A leucine with lysines close by marks this site on the target, a ketosteroid isomerase-like protein from Pseudoteredinibacter. The binder is a 65-residue helical miniprotein. Every structure and binding outcome here comes from computation rather than experiment.

Target: MSAHDKEAIELVYKTLVKSLLKKDFTKARALYVEQGAYVKPDGELTQNDDELHSELERFSTIIANMNLLKRSIHIVDDTALVVVAWHWADDPSDTPEPQRAIDVLRKSACGEWQFIIDNPMGL

Starting binder: SSAQRAADVVEEANRAADILNANPGADVDDVIDEMRERLRAKGQSEATFQRALEFFEILFDGDLN

Backbone model:
Amino acid sequence: MSAHDKEAIELVYKTLVKSLLKKDFTKARALYVEQGAYVKPDGELTQNDDELHSELERFSTIIANMNLLKRSIHIVDDTALVVVAWHWADDPSDTPEPQRAIDVLRKSACGEWQFIIDNPMGL
Amino acid sequence: SSAQRAADVVEEANRAADILNANPGADVDDVIDEMRERLRAKGQSEATFQRALEFFEILFDGDLN
Repeated sequence: MSAHDKEAIELVYKTLVKSLLKKDFTKARALYVEQGAYVKPDGELTQNDDELHSELERFSTIIANMNLLKRSIHIVDDTALVVVAWHWADDPSDTPEPQRAIDVLRKSACGEWQFIIDNPMGL
Repeated sequence: SSAQRAADVVEEANRAADILNANPGADVDDVIDEMRERLRAKGQSEATFQRALEFFEILFDGDLN
């Protein structure tokens, strides 16, 4: 059911945030598929687990400065496109154009949602 | 700095959650009041404290009443 899947995806995001706050990168990494990738600030995908780990470490240092406004979840079969509107905490309160993360998640054979592409800067 | 703000938020939210998770009988309001005071002593705003409180709620294992 689409509503059940949306709740499961929301839990993935909460678990990611908790993992980053605790600096539990083993748990954070488990939220990504084996070939999962992160879009780096230069617009290139991570090429291996070491690069993904480095990006998760960096993510943990900036997450408290990212104010999430809205998460929009679009599901077709076992694929989810997730658009997250957010802004930097230092942005003026009247900033007209939020930043957008654009993420792709996949539902595994055991029914767990995982990141395929994590893209916080929407590049 | 925004890096220092982020570090302070994460540190203080974890500290508060760790205290309460380890001490079920502790007064939640007292620990939260201490988190506010500690952030203020570090020069952080009330808005920053509210951000820390959001993360504390993610980190705390118990119920908030």

The leucine is target L21. From binder helix 3, F55 rests on target V17, L21 and A64, I58 on K18, and L59 on L21 and K22, while R51 hydrogen-bonds to the backbone of A64 and M66. From helix 1, V9 meets target A64, N14 bonds to the L21 backbone, and R5 and the S2 backbone bond to N65. Binder R5, D18 and D61 form salt bridges with target D90, K22 and K18, respectively.

## Round 1

The binder bearing N14->V, D18->H and D61->E is predicted to stick far worse than the starting design. No reliable pose emerges. Valine lacks the amide that bonds to target L21, and histidine lacks the negative charge for target K22, so either loss may contribute.

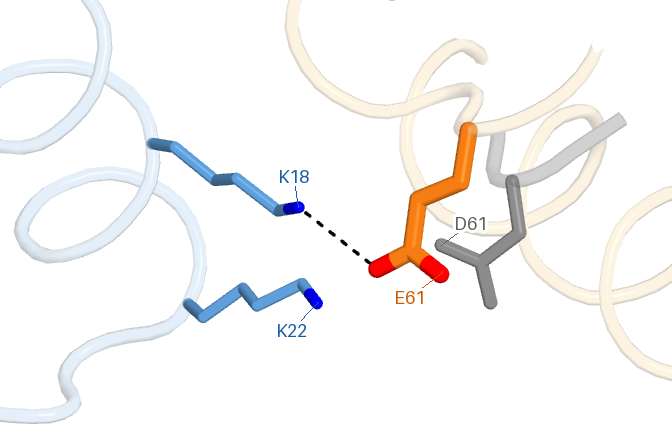
D61->E beside target K18 and K22, with the old side chain gray, the new one orange and target residues blue. Throughout, dashed lines are the polar contacts of just the one model drawn; the text follows the consensus of the predictions, so the two can differ.

## Round 2

Versus the running best, still the starting design, the R51->E, L59->V variant is probably a much weaker binder. Its placement is uncertain, but glutamate cannot donate arginine's hydrogen bonds to the target backbone, and valine has less reach toward target L21.

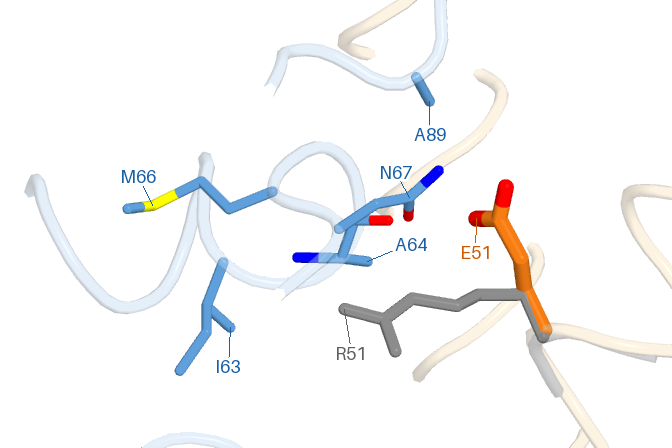
R51->E, overlaid on the earlier pose, near target A64 and M66.

## Round 3

Carrying S2->R and L59->Y, the binder is severely impaired in predicted binding. It finds no convincing pose. Both side chains grow, which may crowd the contacts with target N65 and L21.

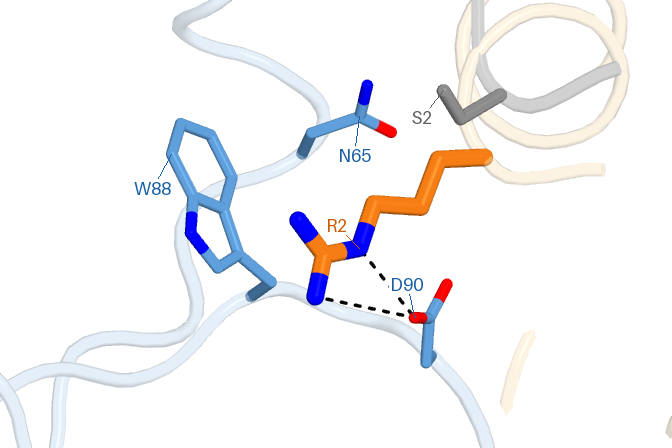
S2->R near target N65, W88 and D90.

## Round 4

With R5->K and F55->P, the modelled complex seems far more loosely bound. Its geometry is unresolved. Proline removes the ring covering target V17, L21 and A64, and probably distorts binder helix 3.

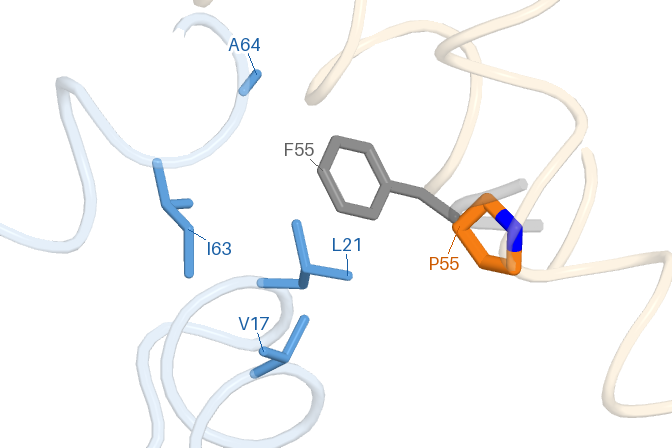
F55->P, overlaid on the earlier pose, near target V17, L21 and A64.

## Round 5

The binder bearing S2->W and F55->Y is expected to stick far worse than the running best. It cannot be placed reliably. Tyrosine would bring a hydroxyl into a nonpolar patch, though the bulky tryptophan could also be responsible.

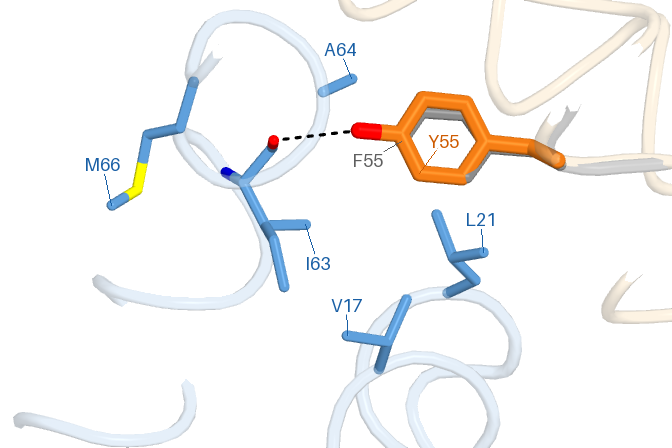
F55->Y among target V17, L21, I63 and A64.

## Round 6

The D18->E, F55->L variant is predicted to be much the weaker binder. Leucine keeps target L21 but loses V17 and A64, suggesting that spanning this patch takes a broad ring. Glutamate loses the bridge to target K22 despite retaining the charge. Binder L59 picks up target K18, while S2 releases N65.

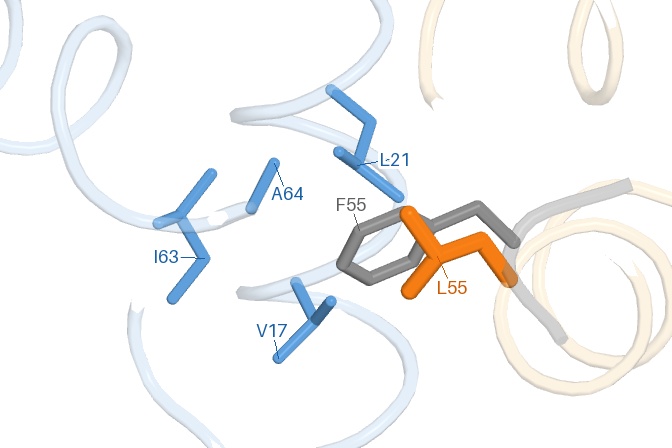
F55->L among target V17, L21, I63 and A64.

## Round 7

Carrying R5->T and I58->E, the binder is greatly impaired in computed binding. No trustworthy pose results. Threonine gives up the charge that pairs with target D90, and glutamate may poorly replace isoleucine against the carbon chain of target K18.

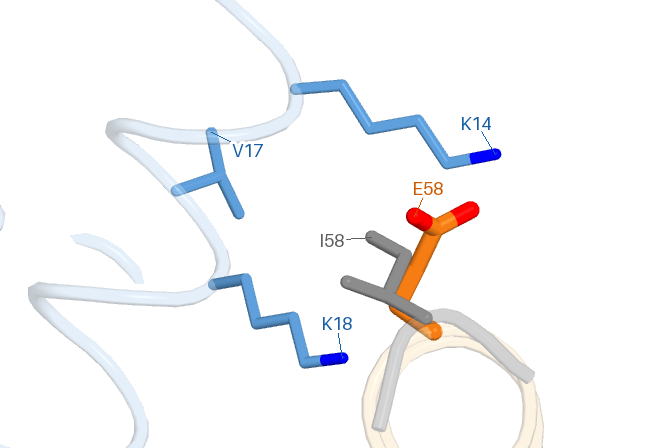
I58->E beside target K14, V17 and K18.

## Round 8

With A6->G, V9->D and V10->Y, the predicted complex seems much looser. The binder's position is unclear. Glycine tends to destabilize helices, and aspartate would put a charge against the methyl group of target A64.

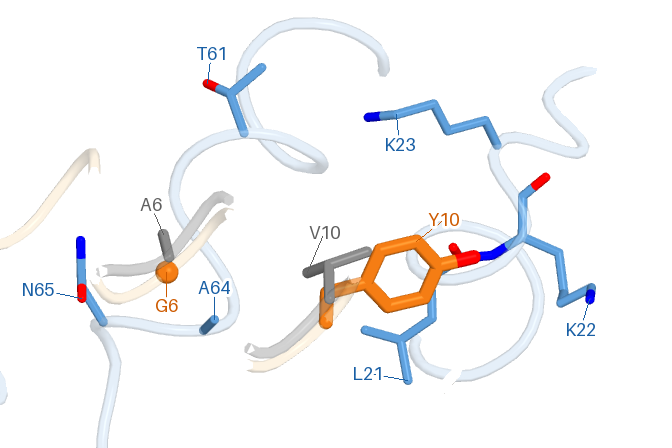
V10->Y and A6->G, overlaid on the earlier pose, near target L21, T61 and A64.

## Round 9

The binder bearing V10->E, D18->Y and D61->N is predicted to hold the target far less well. It has no dependable pose. Both acidic partners of target K18 and K22 disappear while a charge arrives near L21, plausibly a poor match for this surface.

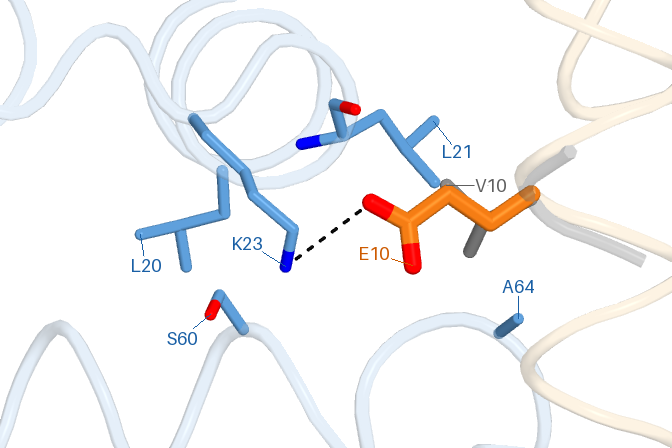
V10->E near target L21 and A64.

## Round 10

Versus the running best, the R5->Y, I32->V variant is predicted to be the stronger binder. Tyrosine trades arginine's bonds to target N65 and D90 for packing against D90 and P92, so a flat ring may suit this loop. Binder S2 now bonds to target N65 through its side chain and touches D90, and binder V10 settles onto L21. V32 makes no stable target contact, but its contribution cannot be separated. Both substitutions carry forward.

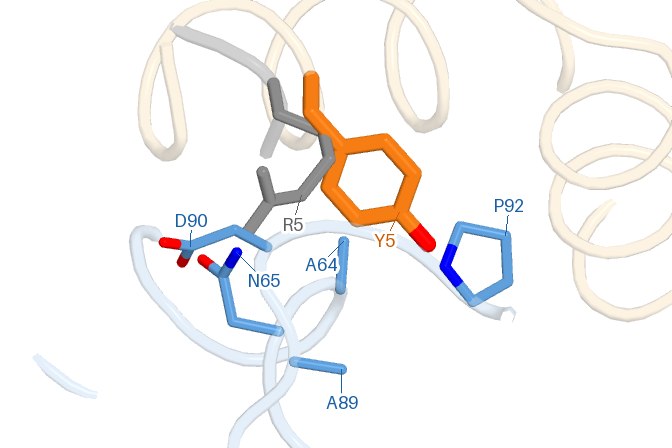
R5->Y near target N65, D90 and P92.

## Round 11

Carrying A6->S, N14->Q and I58->Q, the binder falls far below the new running best in predicted binding. Its docking is uncertain. The longer amide at 14 may miss the target L21 backbone, and position 58 loses a nonpolar surface for target K14 and K18.

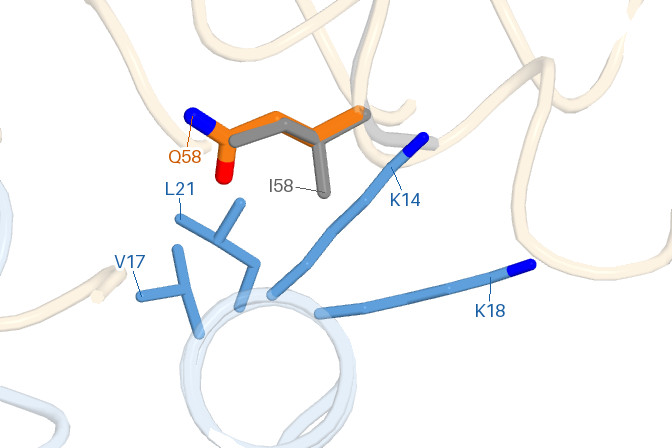
I58->Q, overlaid on the earlier pose, near target K14, V17 and K18.

## Round 12

With A26->V, R51->K and F60->Y, the modelled complex seems more tightly bound. Where arginine bonds to the backbone of target I63, A64 and M66, lysine keeps M66, lies against A64 and adds a bond to N67. Its slimmer tip may fit this strand better. Binder Y5 also gains a bond to the A64 backbone. V26 and Y60 have no lasting target contact, though indirect effects are possible. All three substitutions are kept.

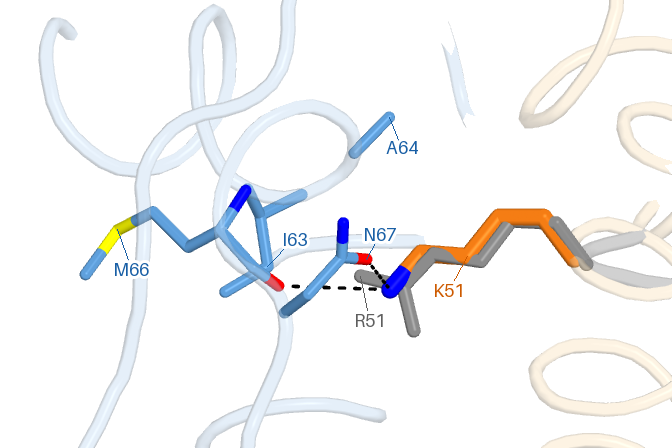
R51->K beside target A64, M66 and N67.

## Round 13

The binder bearing I58->R and L59->I is expected to stick far worse than the running best. No clear pose is found. Arginine would face repulsion from target K14 and K18, and isoleucine's branching may spoil the fit against target L21 and K22.

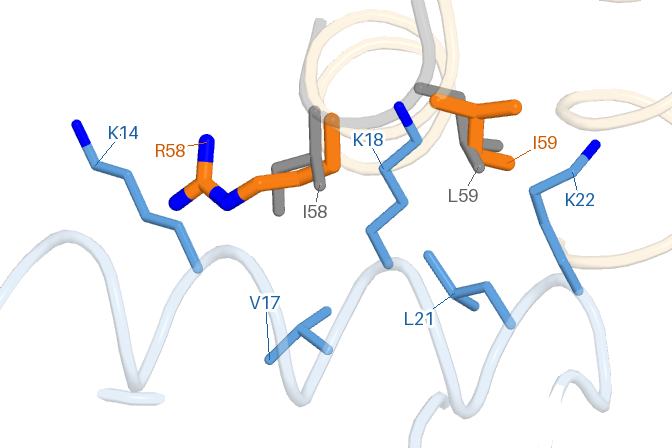
L59->I and I58->R near target K14, K18, L21 and K22.

## Round 14

The Y5->R, V10->A variant is computed to be a far weaker binder. Arginine only grazes target N65, giving up tyrosine's hold on A64 and P92, and alanine scarcely reaches target L21. Binder S2 loses target D90 and reverts to a backbone bond with N65. Reduced packing along helix 1 is a likely cause.

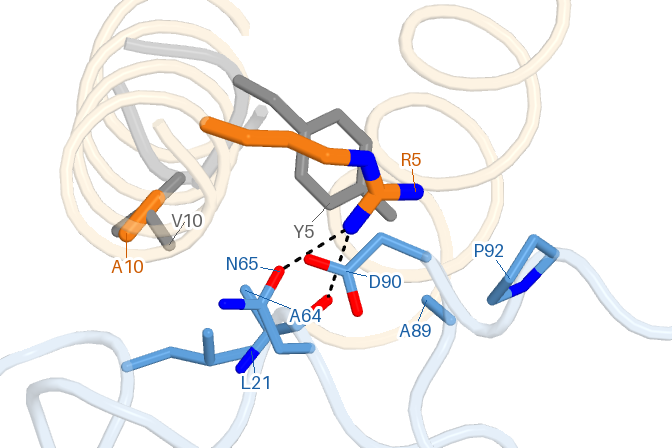
Y5->R and V10->A near target L21, N65 and P92.

## Round 15

Carrying K51->D and F55->R, the binder is sharply impaired in predicted binding. It lacks a credible pose. Aspartate cannot donate lysine's bonds to target M66 and N67, and arginine would bring charge into the nonpolar patch around target L21.

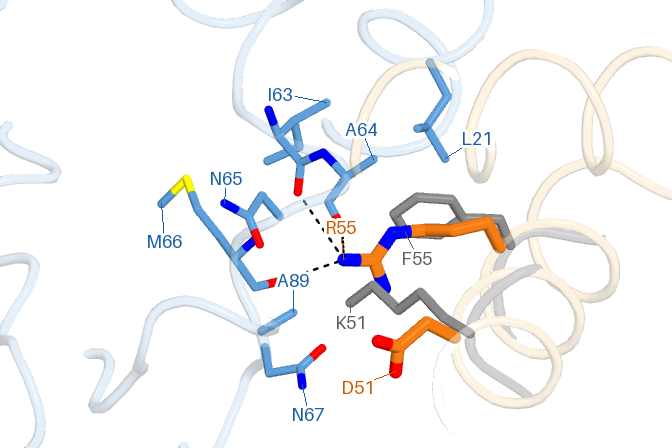
F55->R and K51->D near target L21, A64, M66 and N67.

## Round 16

With T48->A and Q50->R, the computed complex seems more tightly bound. Neither new residue contacts the target steadily, and threonine's faint touch on target P92 disappears. Binder Y5 gains packing on target A89, while S2 loses its side-chain bond to N65 and its contacts with D90. These shifts do not clearly explain the gain. Both substitutions join the running best.

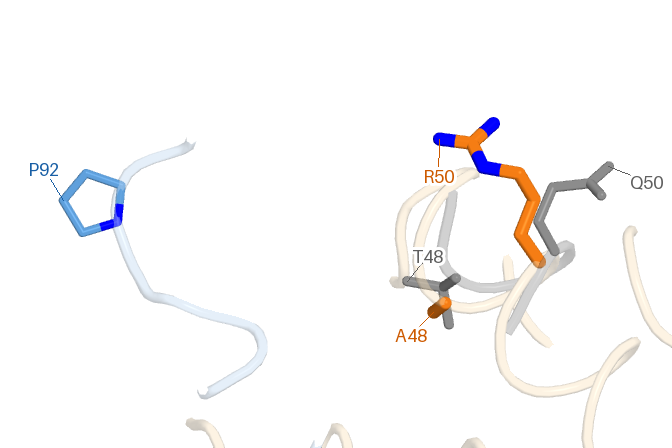
T48->A and Q50->R with target P92.

## Round 17

The binder bearing D18->E and I58->F is predicted to stick far worse. As in round 6, glutamate loses the bridge to target K22, suggesting that length matters alongside charge. Phenylalanine contacts only target V17, whereas isoleucine also covers K14 and K18.

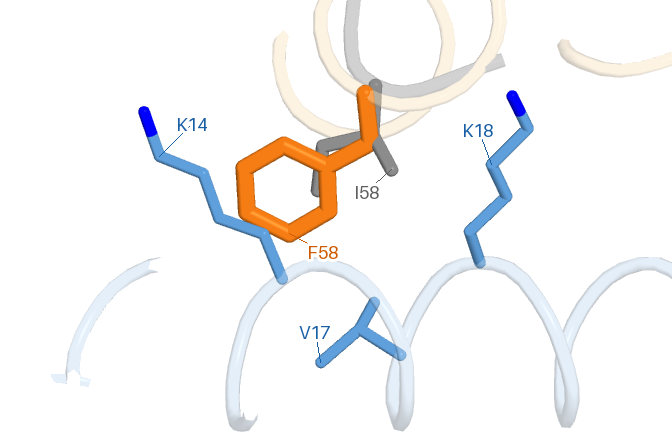
I58->F beside target K14, V17 and K18.

## Round 18

Versus the running best, the A6->L, V9->I variant is expected to be much weaker. Leucine packs against target A64 and N65, which alanine only brushes, but position 9 loses A64. Binder Y5, K51 and F55 also lose packing on target A89, A64 and V17, respectively. The added bulk may wedge the surfaces apart.

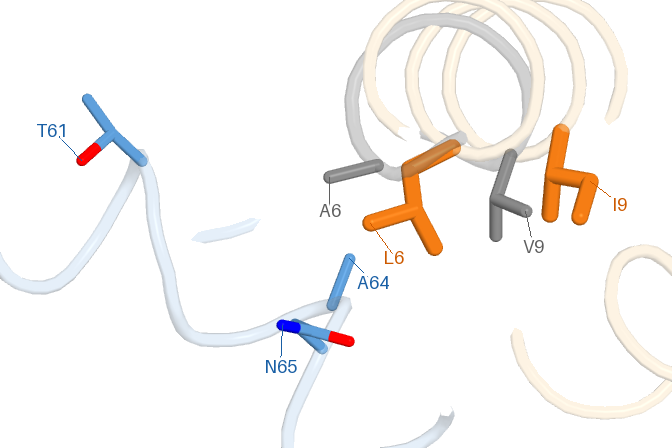
A6->L and V9->I near target T61, A64 and N65.

## What the target wants

The best design comes from round 16 and is predicted to bind far better than the start, with a confidently modelled interface. It carries R5->Y, A26->V, I32->V, T48->A, Q50->R, R51->K and F60->Y.

Final binder: SSAQYAADVVEEANRAADILNANPGVDVDDVVDEMRERLRAKGQSEAAFRKALEFFEILYDGDLN

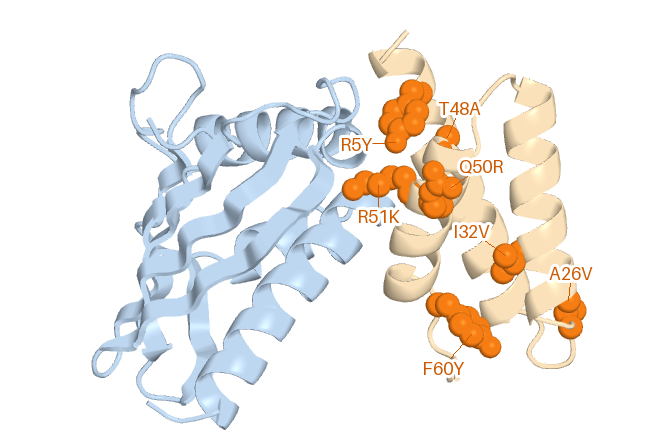
The final complex, with the target pale blue, the binder pale orange and side chains changed from the start as orange spheres.

The predictions favor a nonpolar center: binder F55 across target V17, L21, I63 and A64, supported by V9 and V10, with I58 and L59 against the neighboring lysines. Around it they favor binder D18 and D61 paired with target K22 and K18, N14 bonding to L21 and K22, K51 donating to M66 and N67, and aromatic Y5 beside A89.

Because substitutions always come in groups, each preference is an inference. The predictions argue against charge in the nonpolar center, replacing binder F55, an acid at 51, a longer side chain at 18, and extra bulk at 6 and 9.